# Nanobody edits at the interface with YdgT

The target is the transcription modulator YdgT from Enterobacteriaceae.

Target sequence: MTVLDYLLKFRKVSSLDNLEKLYDHLNYSLTNTEELINMYRAADHRRAELVSGGRLYDVGQVPKSVWRFVQ

Starting nanobody, numbered sequentially along the chain: QVQLVESGGGLVQAGGSLRLSCAASGSLSSINWMGWYRQAPGKERELVAAILIRNGVPYYADSVKGRFTISRDNAKNTVYLQMNSLKPEDTAVYYCAASQYFSYYDYWGQGTQVTVSS

Folding the sequences together gives this model.
């Protein structure tokens, strides 16, 4: 699965709490390093969207200024 | 606060090797990722390699795969970058970085110069 494929999975939830539950499940169940890195990038991207009031960004288009609010 | 102390930079001939070390200290409970960025003159800082501290999952930029190896010693709160088959284009200031998340790094070392001569 690509970064976008994982991002679409994470976009099915609308809260940080539910995002972290799905992240924890995937982090436990995935064993392939490339899949894990793609998932980590997508989870970070969705965290950035949720801290921006749910604003959606294309992959690679999260502004640098948004990242300082991801906690 | 988190402090990051790099060591191991220097001058080396092409084809040679260097090993960088980064020791972390301070309040480390929120640190999940440690890694290395580099910045060459006139270029943007780029992620070279990173490792998830808890389980050792590594990331490598395509330009260094097969030549560089990131590793960790959790007992010492230290990560290492073994750089083999060095090329002049690897010349840069190398920065240790640490963060909670992969995509954004909160803490930075002072940087160590790596110079690869032909």
């Amino acid at each position: 699965m690509t970064v976008l494929d994982y991002l679409l999975k994470f976009r099915k939830v609308s809260s940080l709490d539910n995002l972290e539950k799905l992240y924890d499940h995937l982090n436990y169940s995935l064993t392939n390093t490339e899949e894990l890195i793609n998932m980590y990038r997508a989870a970070d991207h969705r965290r950035a969207e949720l801290v921006s009031g749910g604003r959606l960004y294309d992959v690679g288009q999260v502004p640098k200024s948004v990242w300082r609010f991801v906690q | 606060q988190v402090q990051l102390v790099e060591s191991g930079g220097g001058l080396v001939q092409a084809g040679g090797s260097l090993r960088l070390s980064c020791a972390a200290s301070g309040s480390l409970s929120s640190i999940n990722w440690m890694g290395w960025y580099r910045q060459a003159p006139g270029k943007e800082r780029e992620l070279v390699a990173a490792i998830l501290i808890r389980n050792g999952v590594p990331y490598y930029a395509d330009s260094v795969k097969g030549r560089f190896t990131i590793s960790r010693d959790n007992a010492k709160n230290t990560v290492y970058l073994q750089m083999n088959s060095l090329k002049p284009e690897d010349t840069a200031v190398y920065y240790c970085a640490a963060s909670q998340y992969f995509s954004y790094y909160d803490y930075w070392g002072q940087g160590t110069q790596v110079t690869v001569s032909s």

Every structure and outcome below reflects a prediction model's view of the interface, not a laboratory measurement.

## 1. Q100R + D106E

The predicted verdict on Q100R + D106E is beneficial. In the binder's CDR3, R100 only grazes target Q71, as the glutamine did, and neither acid at position 106 makes a stable contact. The contacts do not explain the gain. Both edits carry forward, and this variant becomes the incumbent, the best design so far.

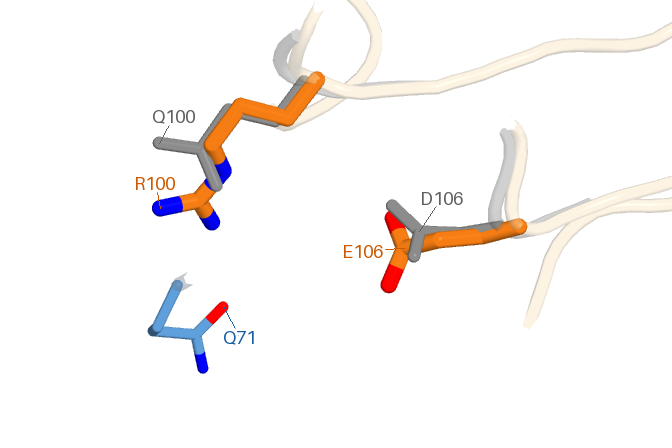
Q100R + D106E near target Q71, with old side chains gray, new ones orange and target residues blue. The close-ups each come from a single predicted structure, whose polar contacts are dashed; only those that persist from model to model count as bonds in the text.

## 2. Y101R + F102L

With Y101R + F102L in CDR3, the binder is predicted to hold the target far more loosely. Binder Y101 lies against target R47, V70 and Q71. Arginine keeps its hydrogen bond to the Q71 backbone and adds a salt bridge to target E20, but brings positive charge close to R47. At binder position 102, leucine retains target I37 and loses R41. Repulsion and reduced packing may both contribute.

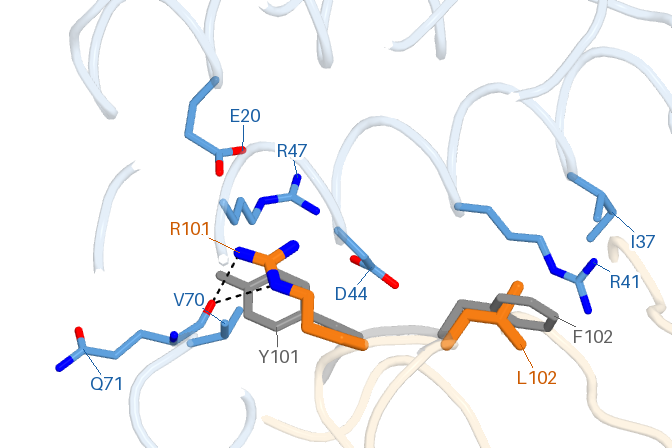
Y101R + F102L with target E20, I37, R41, R47 and Q71.

## 3. Y59N

The Y59N variant is expected to bind much less tightly than the incumbent. In CDR2, Y59 rests on target I37 and hydrogen-bonds to target R41. The variant cannot be placed reliably, but asparagine is plausibly too short and polar to cover the hydrophobic I37 side chain.

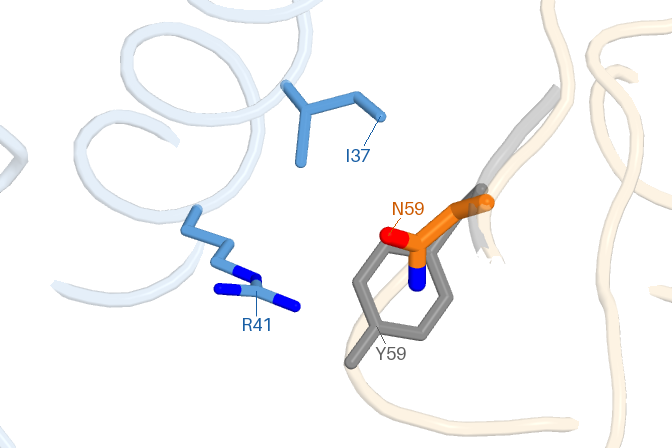
Y59N beside target I37 and R41.

## 4. S103N + Y104F

For S103N + Y104F, computed affinity falls sharply relative to the incumbent. Binder S103 hydrogen-bonds to target D44 through both backbone and side chain, while binder Y104 lies against target W67 and R68. No dependable binding arrangement emerges. Asparagine may fit poorly where a small hydroxyl meets D44, although the two CDR3 edits are not separated.

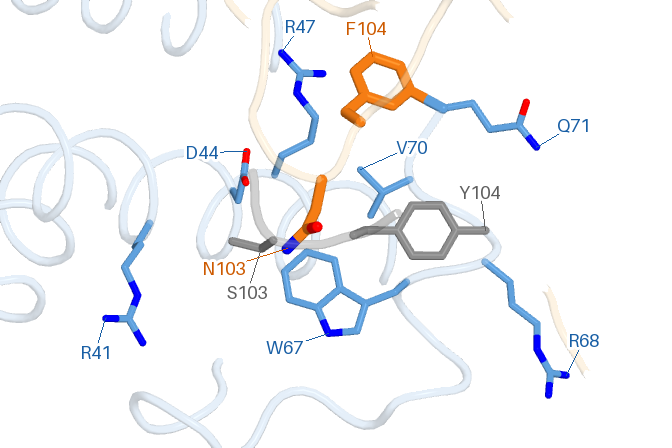
S103N + Y104F with target D44, W67 and R68.

## 5. L52W + V57W

The modelled interaction of L52W + V57W loses much of the incumbent's strength. In CDR2, L52 contacts target Y40, and V57 skims target T33, L36, I37 and Y40. The variant's placement is uncertain; two bulky indoles may be more than this helical surface accommodates.

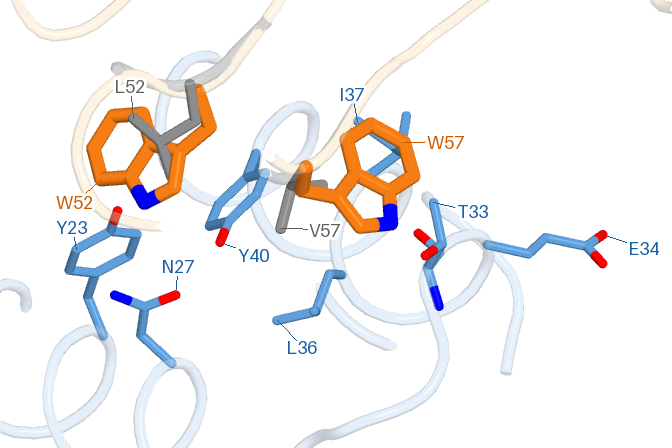
L52W + V57W laid onto the incumbent's pose, with target T33, L36, I37 and Y40.

## 6. Y101S + F102L

Y101S + F102L is predicted to be strongly detrimental. It removes two CDR3 rings, one against target R47, V70 and Q71, the other against target I37 and R41. New contacts cannot be assigned with confidence. F102L also appears in variant 2, which casts suspicion on it without isolating it.

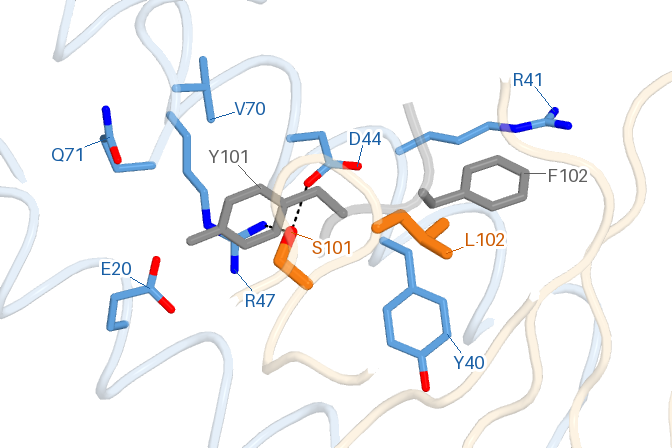
Y101S + F102L with target R41, D44, R47, V70 and Q71.

## 7. Y101E

With Y101E alone, predicted binding is far looser. The tyrosine's contacts with target R47, V70 and Q71 give way to an unresolved interface. Although R47 might attract a carboxylate, target D44 and E20 are also nearby, so repulsion and the cost of burying a charge are plausible causes.

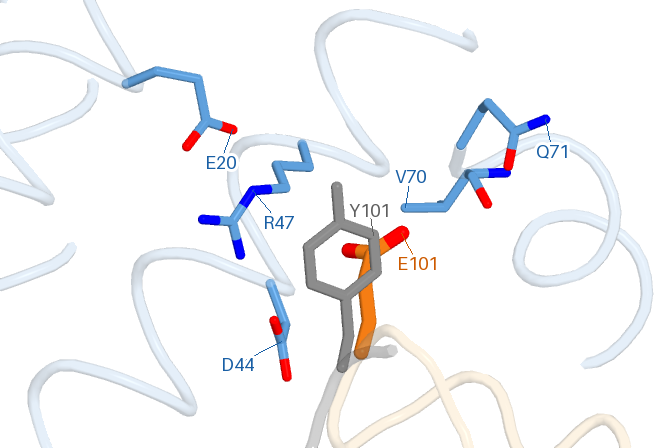
Y101E laid onto the incumbent's pose, with target E20, D44 and R47.

## 8. F102W + S103T

The F102W + S103T variant is expected to bind far less tightly than the incumbent. Both original binder residues hydrogen-bond to target D44 through their backbones, and the variant has no well-defined placement. The edits are conservative, but a larger ring or an added methyl group could push this segment away from D44.

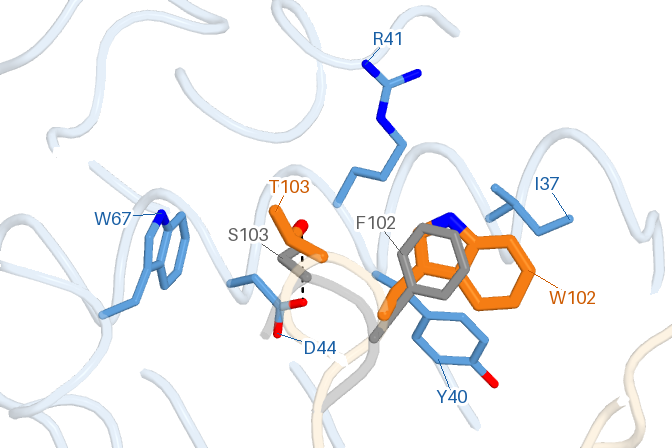
F102W + S103T with target I37, R41, D44 and W67.

## 9. P58S + Y101T

For P58S + Y101T, computed affinity roughly matches the incumbent's. Binder position 58 stays peripheral, brushing target T33. T101 contacts target D44 in place of R47, V70 and Q71. Elsewhere, binder Y59 loses its hydrogen bond to target R41, and binder Y104 leaves target R68. The contacts do not explain why these losses cost so little, but a ring at 101 appears dispensable here. Neither edit is kept.

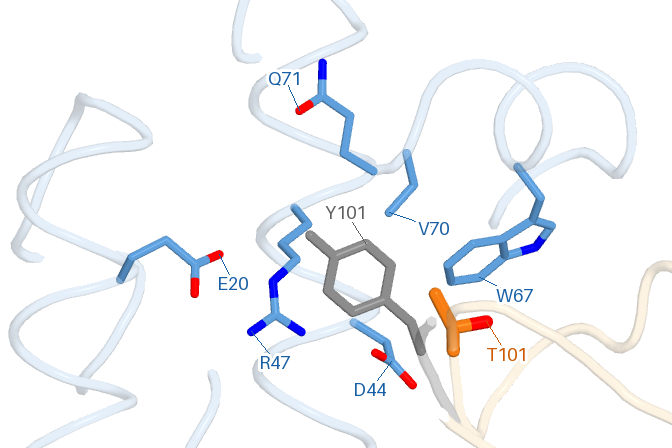
Y101T with target D44, R47, V70 and Q71.

## 10. R100L + Y104M

The modelled interaction of R100L + Y104M is much weaker than the incumbent's. Binder R100 makes only glancing contact with target Q71, whereas binder Y104 lies against target W67 and R68. The new geometry is uncertain. Flexible methionine may be a poor substitute for a ring beside W67, though losing the arginine could also matter.

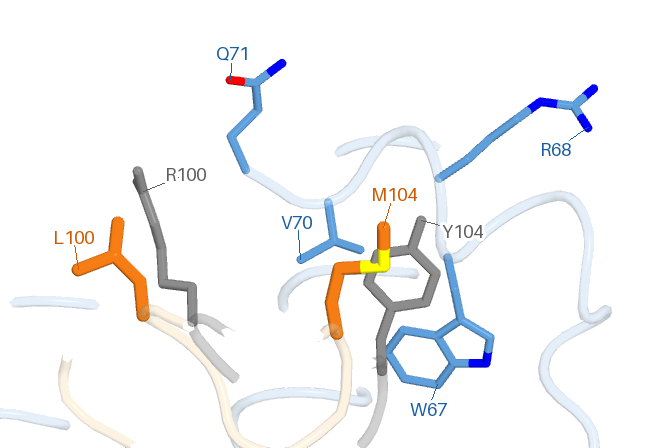
R100L + Y104M with target W67, R68, V70 and Q71.

## 11. V57Y + F102W

The predicted effect of V57Y + F102W is strongly detrimental. Both edits enlarge binder residues near target I37, which V57 skims and F102 covers, and no reliable complex results. As in variant 8, crowding by W102 is a reasonable inference, but the accompanying edit may share responsibility.

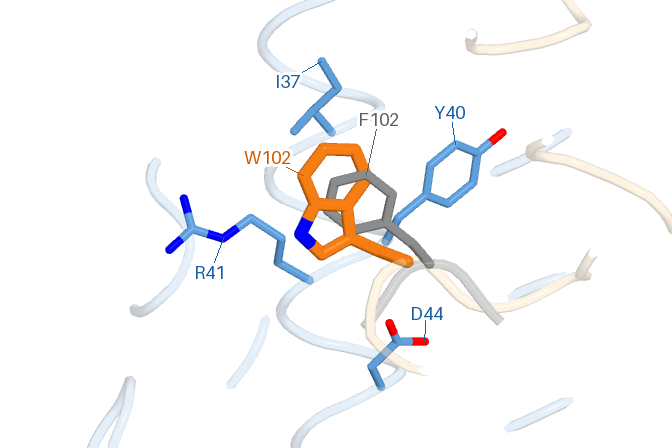
F102W with target I37, Y40, R41 and D44.

## 12. R54Y + E106H

With R54Y + E106H, the binder is predicted to hold the target far more tightly. Neither position previously makes a lasting contact. Now Y54 in CDR2 hydrogen-bonds to target Y23 and N27, while H106 in CDR3 rests against target R68 and hydrogen-bonds to the backbone of target V70. Extending the interface at two sites probably explains the gain, although their shares are unknown. Both edits enter the incumbent.

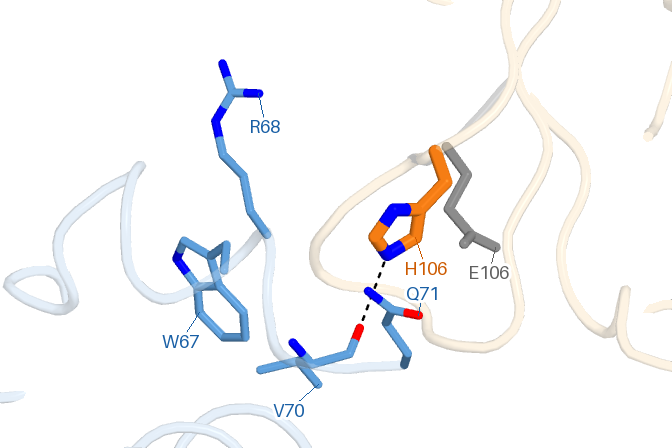
E106H with target W67, R68, V70 and Q71.

## 13. F102D

The F102D variant is expected to bind much less tightly than the new incumbent. Binder F102 spans target I37 and R41 while its backbone bonds to target D44. With aspartate, the binder has no trustworthy placement. The likely costs are lost hydrophobic coverage and a negative charge near D44.

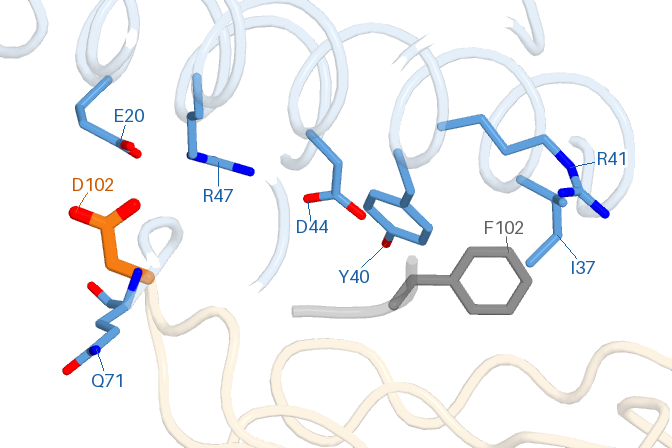
F102D laid onto the incumbent's pose, with target I37, R41 and D44.

## 14. L52S

For L52S, computed affinity increases relative to the incumbent. Serine gives up the leucine's contact with target Y40 and makes no stable one of its own. Instead, binder N55 gains a hydrogen bond to Y40 and binder R100 settles against target Q71, while binder Y54 loses its bonds to target Y23 and N27. The benefit seems indirect, perhaps because a smaller residue lets CDR2 reseat. L52S carries forward.

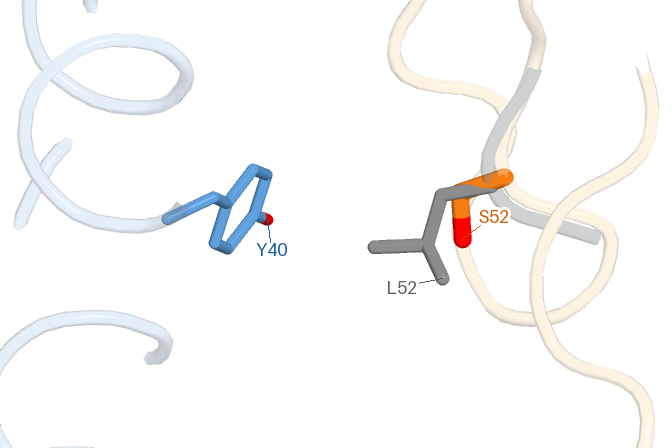
L52S beside target Y40.

## 15. Y101F + S103K

The modelled interaction of Y101F + S103K loses considerable strength against the incumbent. There, binder Y101 contacts target D44, R47, V70 and Q71, and binder S103 sits against target D44 and W67. The variant's contacts are unresolved. Lysine could in principle pair with D44, but may be too long for the serine's site; a cost from Y101F cannot be excluded.

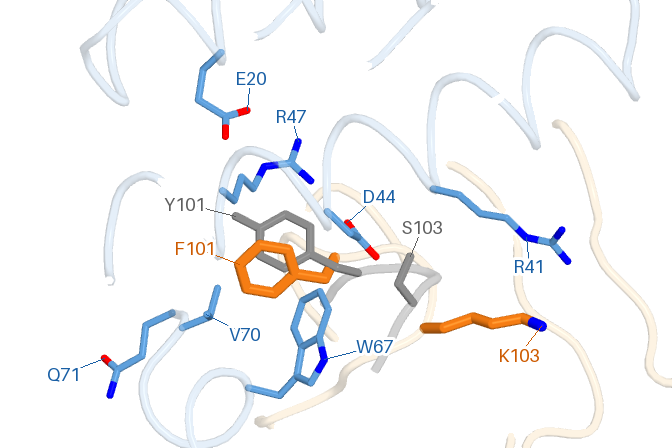
Y101F + S103K with target D44, R47, W67, V70 and Q71.

## 16. Y101S + Y104F

The predicted verdict on Y101S + Y104F is detrimental. Serine reduces the broad contact at binder position 101 to a light touch on target D44. Binder F104 keeps target W67 and adds R68. Lost packing at 101 therefore seems the likelier cause, although neither edit is tested alone.

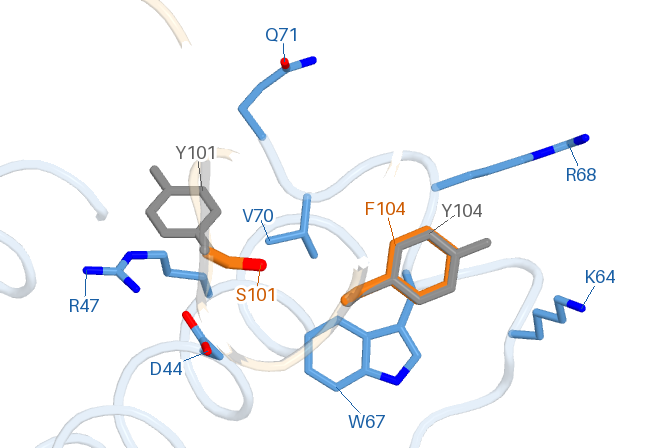
Y101S + Y104F with target D44, R47, W67 and R68.

## 17. Y101I

With Y101I, predicted binding is about as tight as the incumbent's. Isoleucine keeps target D44 and V70 and trades R47 and Q71 for W67. Binder N55 gains a hydrogen bond to target N27, while binder R100 approaches the like-charged target R47. Together with variant 9, this suggests that a branched, uncharged side chain can stand in for the ring. The incumbent retains Y101.

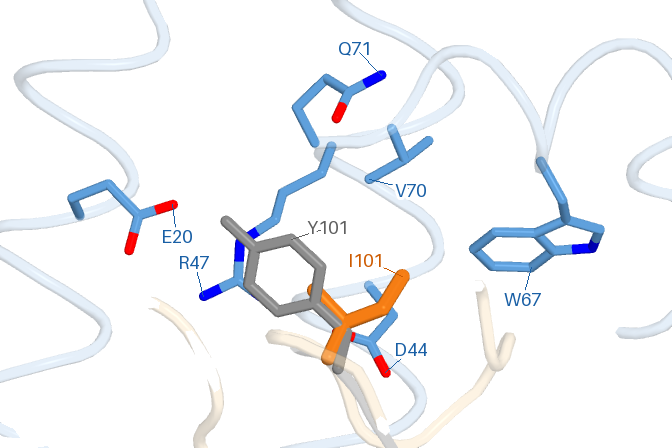
Y101I with target D44, R47, W67, V70 and Q71.

## 18. Y59L + F102P

The Y59L + F102P variant is expected to bind far less tightly than the incumbent. Binder L59 still contacts target I37. P102 touches target D44 but loses I37 and R41, and the backbone hydrogen bond to D44 disappears, consistent with proline's lack of an amide hydrogen. Binder R100 also loses its packing against target Q71. The contacts point toward F102P without isolating it.

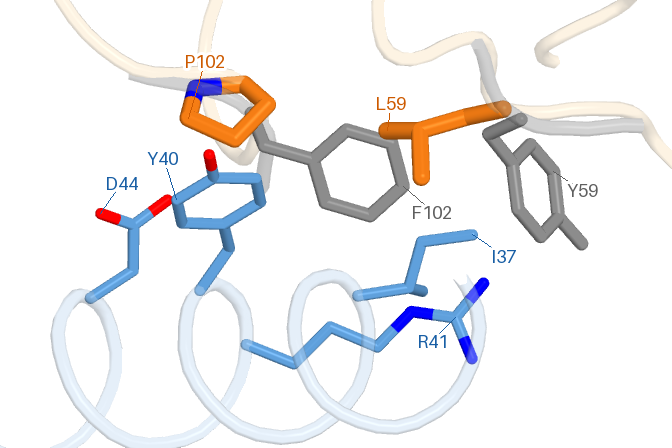
Y59L + F102P with target I37, Y40, R41 and D44.

## 19. N55V + R100S

For N55V + R100S, computed affinity decreases relative to the incumbent. Valine cannot reproduce the hydrogen bond from binder N55 to target Y40 and merely brushes target N27. Serine loses the contact of binder R100 with target Q71, including a hydrogen bond to its backbone. A new contact between binder V57 and target L36 apparently does not compensate.

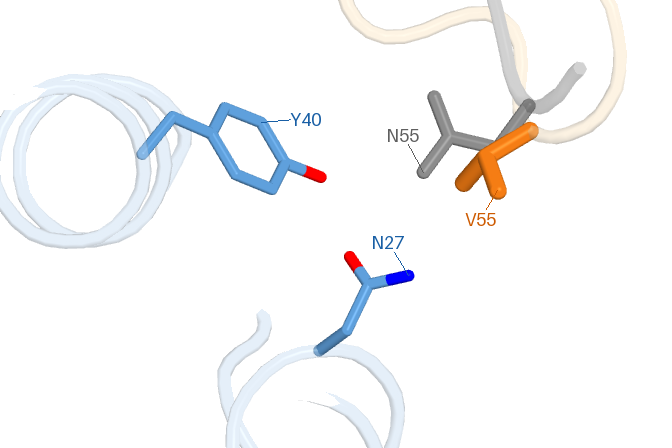
N55V with target N27 and Y40.

## Final design

The best design is variant 14, predicted to bind far more tightly than the starting nanobody. It differs from the start by L52S + R54Y + Q100R + D106H, with position 106 passing through glutamate.

Final sequence: QVQLVESGGGLVQAGGSLRLSCAASGSLSSINWMGWYRQAPGKERELVAAISIYNGVPYYADSVKGRFTISRDNAKNTVYLQMNSLKPEDTAVYYCAASRYFSYYHYWGQGTQVTVSS

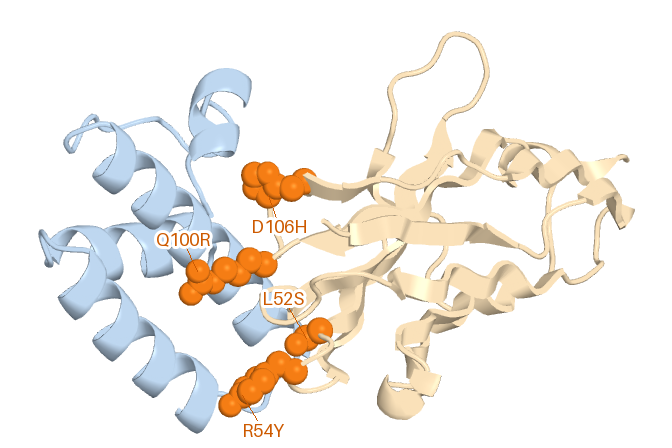
The final complex, with the target pale blue, the binder pale orange and side chains that differ from the start as orange spheres.

## What YdgT wants from a binder

The predictions favor a CDR3 anchored on target D44. Binder F102 and S103 supply the hydrogen bonds, with the phenyl ring covering target I37 and R41 and the small serine fitting beside target W67. Every variant that changes either residue fares much worse, although only F102D is tested alone. Binder position 101 is more tolerant, favoring an uncharged side chain with some bulk: tyrosine, isoleucine or, alongside P58S, threonine. An aromatic residue at 104 maintains contact with target W67.

Around this core, the favored design places binder W33 against target Y40 and binder Y59 against target I37. Polar side chains extend the interface: binder N55 reaches target Y40, binder R100 reaches target Q71, and binder H106 reaches target R68 and V70. Serine is preferred to leucine at 52 in this setting. Binder Y54 is retained, but its own contribution is uncertain.

The predictions disfavor acids at binder positions 101 and 102 and asparagine at 59. Paired edits also argue, less directly, against leucine, tryptophan or proline at 102, larger residues at 103, and bulky aromatics at 52 and 57. The predicted gains all come from editing the surrounding positions while leaving binder residues 101 to 104 intact.